The target is FAD synthase, the enzyme that makes FAD from FMN, and the binder is a 113-residue nanobody.

Target sequence: MKKVIAFGTFDHFHAGHESYLRQARELGEHLTVIIARDETVERLKGRRPDYSERERRKAVMRSGIAERVVLGQHGDKYAVLLKYKPDVIALGYDQFAFTIRLKKFLIDNGMDAKIVRLEPYKPEVHKTSIIRTQKLAGLEQAV

Starting nanobody: EVQLVESGGGVVQPGGSLRLSCVASRIDVSERSMAWYRQTPGNQRDWLATIFKGGSISYADSVKGRFTVSRDNAKNTVYLQMNSLRPEDTALYYCRDLNSDYWGQGTLVTVSS

This is the structural model for those sequences.
């Protein structure tokens, strides 16, 4: 069973986050998503997310895409890799800062997980989803 | 393109049961992660359950213990068995192929006395 781990903040969960998670899911059979803690985001970005870490976790859980959605650990952002021992680590194209020390961490801990960088969201390739969304809006008006 | 057709919706009294079906074409449901959602007017879609291609199953807390997802590979169909239905379960129910982001058209479930 190939285990995939993906990281993110997932504030204001949207189609781009869904695309990211679906790409990550395709890399294996089991997807664990790690939600950045409020204090971690504040330390790195200078402000807290608009939604709490528990609200952001719930939003990702309710997407239905991942088997496991957990909060990150305080302080040590890579400690979760020792706990879940993934075969693949999926990263967004814009998660450069997270990657800087990741490779060294894997080597230092004897881990051979593959790092895969995912493509940005491309709305044009989701024409069928747009049609279904328009149809749903019509049904809502009728109800 | 993928087509998903939901059926089995209808009017049922509180405490009743319904089984929804999602028949797929141009995909093999045994090789897909398939999910059920529902939606009421003015609200976001609520995720209900996923049956992953690896065979694991996840449920939303609001339906755990009442709803069961399954699939029949010979019929290329995913089911949602809904028991102990409540008025708040009234919604338009959708199935979704998570691998290709295709949605069905929905089937309406109304729970009222």
């Amino acid at each position: 069973m190939k285990k995939v781990i993906a990281f993110g903040t997932f504030d204001h969960f949207h189609a781009g986050h869904e695309s990211y998670l679906r790409q990550a899911r395709e890399l294996g059979e089991h997807l664990t998503v790690i939600i950045a803690r409020d204090e971690t985001v504040e330390r790195l970005k200078g402000r807290r997310p608009d939604y709490s870490e528990r609200e952001r976790r719930k939003a990702v859980m309710r997407s239905g895409i991942a088997e496991r959605v957990v909060l990150g650990q305080h302080g040590d952002k890579y400690a979760v890799l020792l706990k879940y021992k993934p075969d693949v680590i999926a990263l967004g194209y814009d998660q450069f800062a997270f990657t800087i020390r990741l490779k060294k961490f894997l080597i230092d801990n004897g881990m051979d997980a593959k790092i895969v960088r995912l493509e940005p969201y491309k709305p044009e390739v989701h024409k069928t989803s747009i049609i279904r969304t328009q149809k749903l809006a019509g049904l809502e008006q009728a109800v | 393109e993928v087509q998903l057709v939901e059926s089995g919706g209808g009017v049922v009294q509180p405490g009743g049961s319904l089984r929804l079906s999602c028949v797929a074409s141009r995909i093999d449901v045994s090789e897909r992660s398939m999910a059920w959602y529902r939606q009421t007017p003015g609200n976001q879609r609520d995720w209900l359950a996923t049956i992953f291609k690896g065979g694991s199953i996840s449920y939303a807390d609001s339906v755990k213990g009442r709803f069961t997802v399954s699939r029949d590979n010979a019929k290329n169909t995913v089911y949602l068995q809904m028991n102990s239905l409540r008025p708040e379960d009234t919604a338009l129910y959708y199935c979704r192929d998570l691998n290709s982001d295709y949605w069905g058209q929905g089937t309406l479930v109304t729970v009222s006395s």

Numbering is sequential along each chain, not by an antibody scheme. All structures and outcomes here are computed predictions for the interface, not measurements.

At the start, the binder's CDR3 lies against a target helix. R96 forms a salt bridge with target E18, D101 forms one with R22, and N99 hydrogen-bonds to E26. From CDR1, S33 hydrogen-bonds to target R25.

The binder also covers a target loop, G64 to E67, and the helix just before it. In CDR2, F52 rests against target R25 and I65 to E67, while T50 hydrogen-bonds to the G64 backbone. In the framework, Y37 bonds to the target's S63 backbone, D46 pairs with R62, and W47 lies against M61, R62 and G64.

## Mutant 1: S56K and N99G

Binder S56, in CDR2, only grazes target E67, and N99 holds the hydrogen bond to E26. Predicted binding verdict for the pair: improved.

The binder shifts. K56 lies along target E67 and hydrogen-bonds to its backbone, K53 gains contact with E29, and G99 merely brushes R22 and E26. The longer lysine and a more flexible CDR3 may together outweigh the lost bond. Both replacements carry forward.

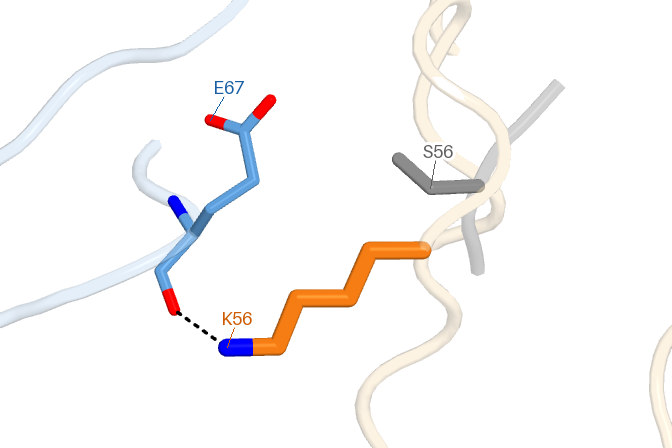
S56K beside target E67, with the old side chain gray, the new one orange and target residues blue. Only one of the repeated predictions is pictured each time, with dashes for its possible hydrogen bonds; a bond that most other predictions lack is treated as absent in the text.

## Mutant 2: G54A and L98I

Binder G54, in CDR2, skims target E29, while L98, in CDR3, now makes a backbone hydrogen bond to R22. With both replacements, the computed verdict is an improvement.

The pose adjusts again. I98 nestles against target R22 and I65, A54 lightly touches M1 and E29, and binder R32 gains a salt bridge with E26. Branched isoleucine plausibly suits the nonpolar surface offered by I65 and the arginine's stem, though its share is not isolated. Both replacements are kept.

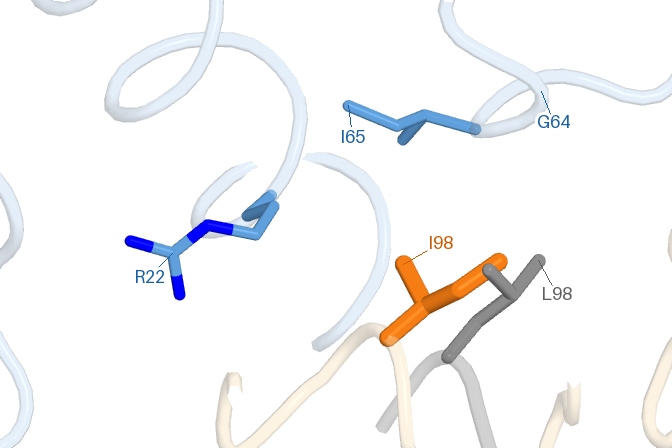
L98I with target R22, G64 and I65.

## Mutant 3: S58N and D101N

Binder S58, in CDR2, has no lasting contact. D101 pairs with target R22 but also sits near the like-charged E18. This mutant is predicted to bind more strongly than the best design so far.

N58 hydrogen-bonds to the backbone of target A66 and E67. N101 gives up the salt bridge but stays against R22. The likely gain is new backbone bonding, relief of repulsion from E18, or both. This becomes the best design so far.

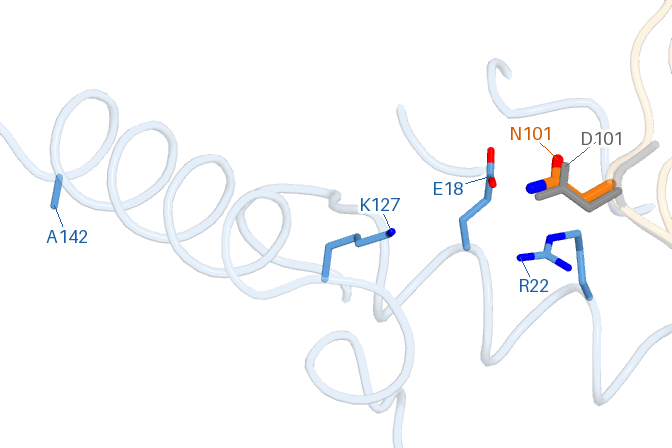
D101N with target E18, R22, K127 and A142.

## Mutant 4: D28I and K53R

Binder D28, in CDR1, has no regular partner on the target, and K53 leans on target E29. Carrying these replacements, the binder is expected to attach about as firmly as before.

I28 stays out of contact. R53 adds a salt bridge with E29 as the pose moves, but such bridges often gain little when exposed to water. Neither replacement is kept.

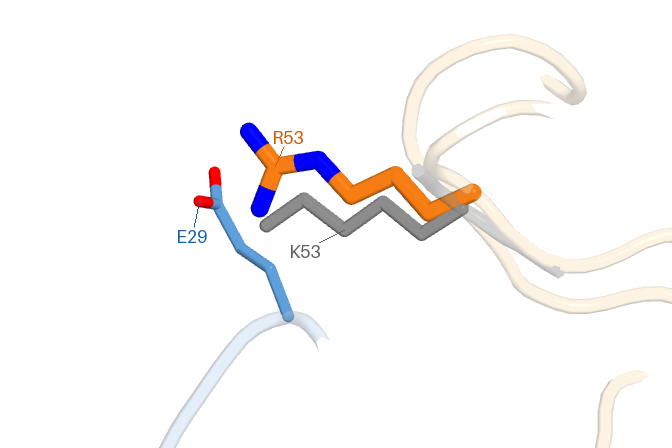
K53R beside target E29.

## Mutant 5: F52D and I98R

Binder F52 covers target R25 and I65 to E67, and I98 touches R22 and I65. Note on this pair: predicted binding drops sharply.

No reliable pose emerges, so the new contacts are unknown. Both replacements put charge where nonpolar side chains sat, aspartate near target E67 and arginine near R22, which probably costs packing and adds repulsion. The pair is dropped.

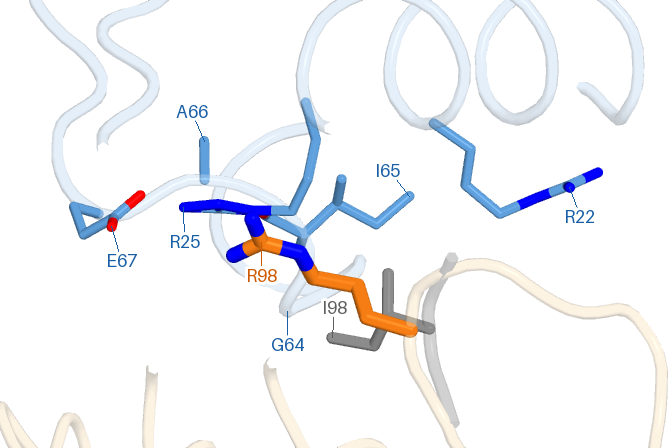
I98R, laid onto the earlier design's pose, with target R22, R25 and G64 to E67.

## Mutant 6: S33P and F52I

Binder S33 by now only brushes target R25, while F52 spans R25 and the loop. Predicted binding verdict: much worse.

The binder cannot be placed with confidence. Isoleucine is hydrophobic but lacks the ring's broad face, and proline may distort CDR1. Either could be responsible, and neither is kept.

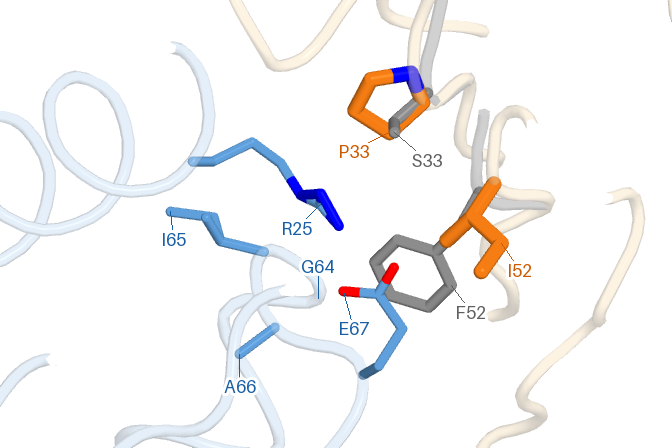
F52I and S33P, laid onto the earlier design's pose, with target R25 and G64 to E67.

## Mutant 7: I98T and G99L

Binder I98 sits against target R22 and I65, and G99 grazes R22 and E26. If both are replaced, the prediction is severe impairment.

The smaller, more polar T98 only skims the target. L99 reaches target R25, while F52 loses its contact with that residue and N58 loses its bond to A66. The leucine may be competing with F52 for R25. The mutant is set aside.

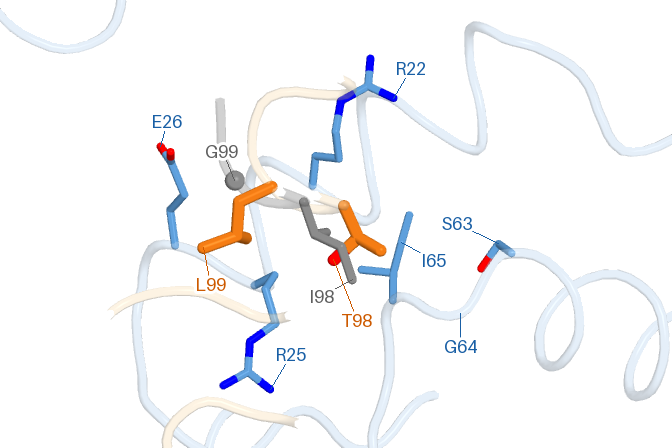
I98T and G99L with target R22, R25, E26 and S63 to I65.

## Mutant 8: N58R and R96H

Binder N58 bonds to the backbone of target A66 and E67. R96 pairs with E18, despite lying close to the positive R22. This mutant is modelled as binding far more weakly than the best design so far.

In a shifted pose, R58 bonds to the backbone of target M61 and A66 and touches E67. H96, N101 and the I98 backbone all hydrogen-bond to R22. These bonds apparently cannot make up for losing the E18 salt bridge and the packing of I98 against R22. Neither replacement is kept.

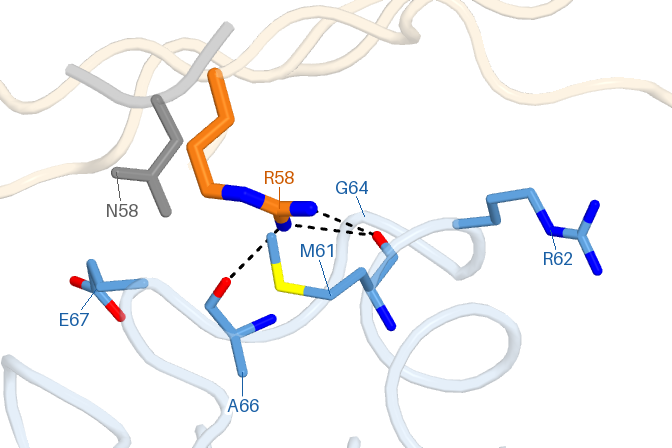
N58R with target M61, R62, G64, A66 and E67.

## Mutant 9: T50L and N101Q

Binder T50 hydrogen-bonds to the target's G64 backbone, and N101 rests against R22. With these replacements, the binder is expected to attach far less firmly.

The prediction settles on no trustworthy arrangement. Leucine lacks threonine's hydroxyl and adds bulk near the target backbone, a plausible cause, although the longer glutamine may contribute. Both are discarded.

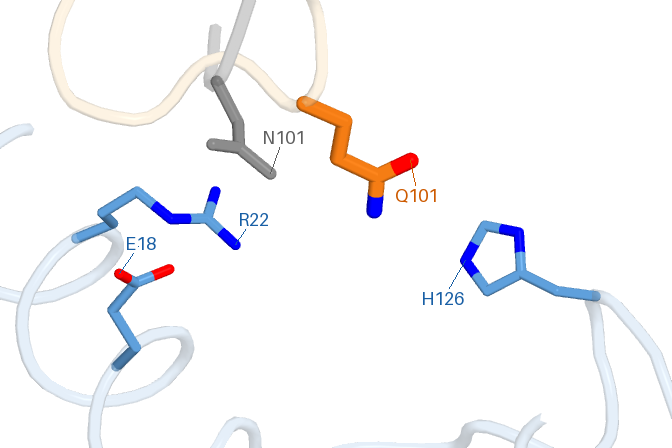
N101Q, laid onto the earlier design's pose, with target E18, R22 and H126.

## Mutant 10: S33E and A54R

Binder S33 makes glancing contact with target R25, as A54 does with M1 and E29. Note on these replacements: predicted binding goes down.

The binder moves, and R54 meets target M1. E33 forms a salt bridge with R25 but also approaches the negative E26, so repulsion may offset the gain. The larger residue at 54 could also be nudging the binder out of place. The best design so far stands.

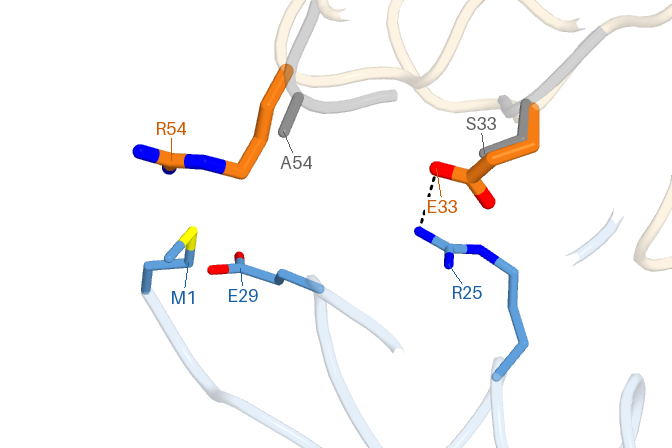
A54R and S33E with target M1, R25 and E29, the old binder laid onto the new pose.

## Mutant 11: R96Y and I98Y

Binder R96 holds the salt bridge to target E18, and I98 contacts R22 and I65. Computed binding verdict: greatly worsened.

Y96 hardly reaches target R22. Y98 lies against G64 and I65 and bonds to the S63 and G64 backbone, with the binder displaced. Losing both the charge pair and close contact with R22 probably weakens CDR3's hold on the helix. The pair is not retained.

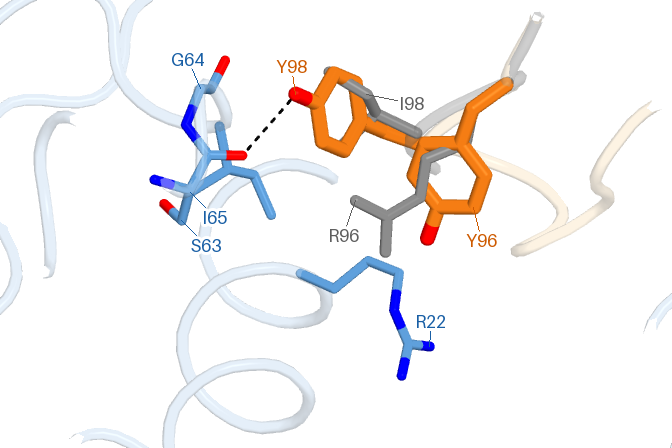
I98Y and R96Y with target R22 and S63 to I65, the old binder laid onto the new pose.

## Mutant 12: T50Y and I98L

Binder T50 bonds to the target's G64 backbone, while I98 lies across R22 and I65. For this pair, the predicted verdict is a large impairment.

The binder adopts a different pose. Y50 covers target G64 and I65 and bonds to the S63 backbone instead. L98 touches and hydrogen-bonds to R22 but leaves I65. The starting design accommodated leucine here, so the bulky tyrosine is the likelier cause of the rearrangement. Neither is kept.

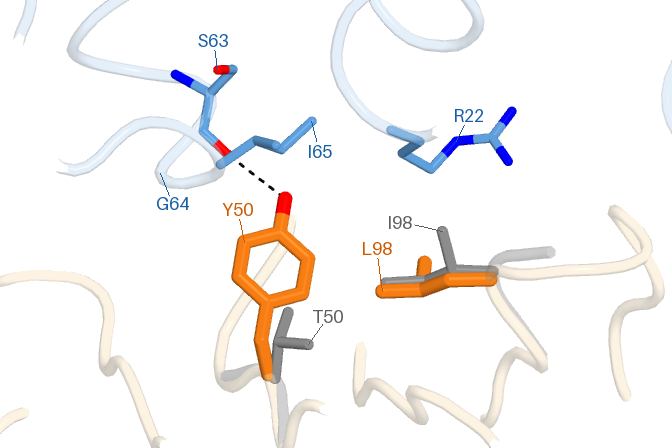
I98L and T50Y with target R22 and S63 to I65, the old binder laid onto the new pose.

## Mutant 13: E31K and K53R

Binder E31, in CDR1, makes no persistent contact, and K53 touches target E29. The mutant is predicted to bind about as strongly as the best design so far.

K31 also stays clear of the target. R53 rests against E29, this time without a salt bridge. Lysine and arginine seem interchangeable at 53, and the design remains as it was.

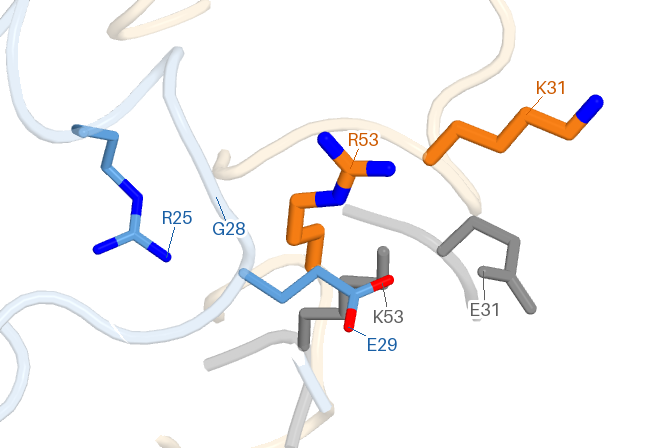
K53R and E31K with target R25, G28 and E29.

## Mutant 14: R32M and K53Y

Binder R32, in CDR1, now only grazes target E26, while K53 lies against E29. Carrying both replacements, the binder is expected to attach much less firmly.

No dependable pose is found. Each replacement removes a positive charge near a target glutamate, so lost electrostatic attraction is a reasonable guess. The mutant is dropped.

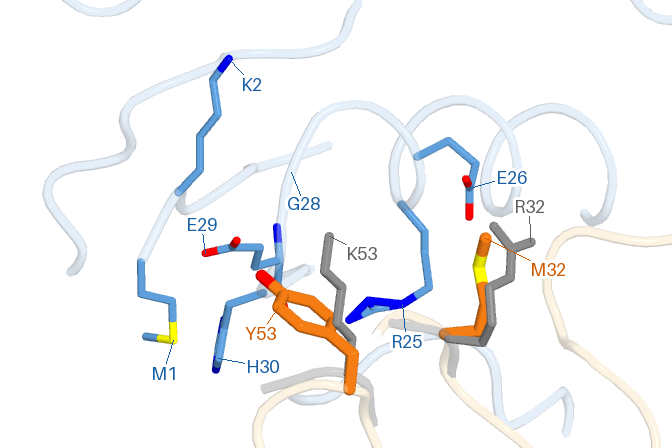
K53Y and R32M, laid onto the earlier design's pose, with target M1, K2, R25, E26 and G28 to H30.

## Mutant 15: F52I and A54F

Binder F52 lies over target R25 and I65 to E67, and A54 skims M1 and E29. Note on this pair: computed binding falls steeply.

The binder's placement is again uncertain. A ring at 54 does not appear to compensate for removing the one at 52, and may itself crowd the site. Neither replacement carries forward.

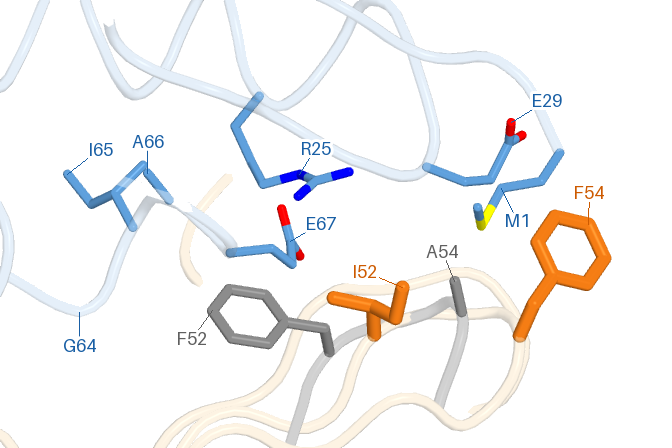
F52I and A54F with target M1, R25, E29 and G64 to E67.

## Mutant 16: A54Y and R96A

Binder A54 lightly touches target M1 and E29, and R96 pairs with E18. Predicted binding verdict: worsened.

Y54 presses against M1 and E29 and hydrogen-bonds to the latter. A96 reaches nothing, however, and I98 slips off target R22 as the pose changes. The loss in CDR3 seems to outweigh any gain in CDR2. Both replacements are left behind.

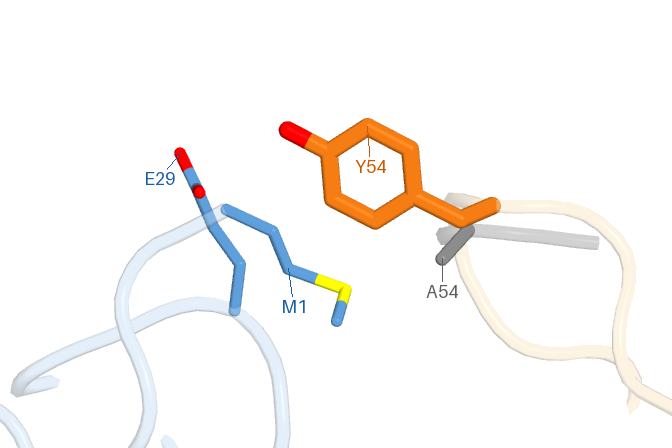
A54Y with target M1 and E29, the old binder laid onto the new pose.

## Mutant 17: R32H and I98N

Binder R32 brushes target E26, and I98 fits against R22 and I65. With these replacements, the computed verdict is strong impairment.

H32 loses touch with the target. N98 makes a backbone hydrogen bond to R22 without isoleucine's packing, and F52 comes away from R25. A hydrogen bond is probably a poor trade for that nonpolar contact, though R32H may share the blame. Neither is kept.

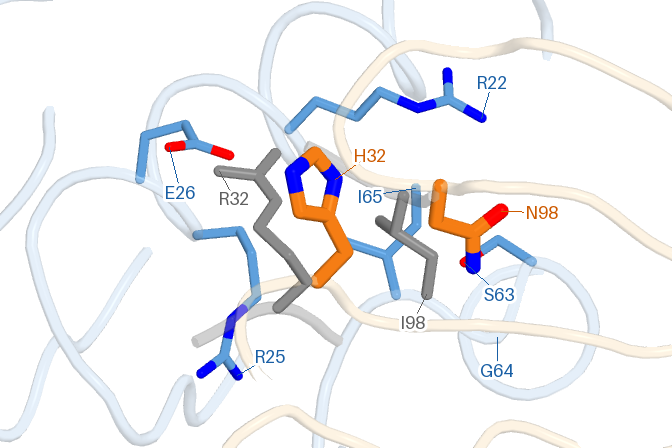
I98N and R32H with target R22, R25, E26 and S63 to I65.

## The final design

The best design overall is mutant 3, carrying G54A, S56K, S58N, L98I, N99G and D101N. Its interface is confidently modelled, and it is predicted to bind far better than the start.

Final sequence: EVQLVESGGGVVQPGGSLRLSCVASRIDVSERSMAWYRQTPGNQRDWLATIFKAGKINYADSVKGRFTVSRDNAKNTVYLQMNSLRPEDTALYYCRDIGSNYWGQGTLVTVSS

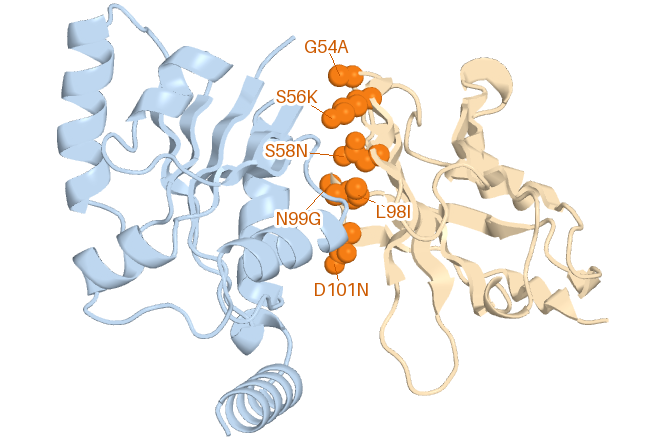
The whole final complex, with the target pale blue, the binder pale orange and side chains that differ from the start as orange spheres.

## What this target wants

Replacements came in pairs, so these preferences are inferences. Along the target's S63 to E67 stretch, the predictions favor hydrogen bonds to the backbone, supplied by binder Y37, a compact T50, K56 and N58. They favor nonpolar cover alongside, from W47 over target R62 and G64 and from an aromatic F52 between R25 and the loop.

Against the target helix, they favor binder R96 paired with E18, isoleucine at 98 spanning R22 and I65, glycine at 99 and a neutral asparagine at 101. Near target E29, lysine or arginine serves at 53, with a small residue at 54. Binder positions 28 and 31 lie off the interface and tolerate the replacements tried.

The predictions disfavor removing the ring at 52 or the arginine at 96, enlarging 50, and putting polar or aromatic side chains at 98. They also argue against trading established packing for extra hydrogen bonds, or adding a salt bridge without checking for like charges beside it.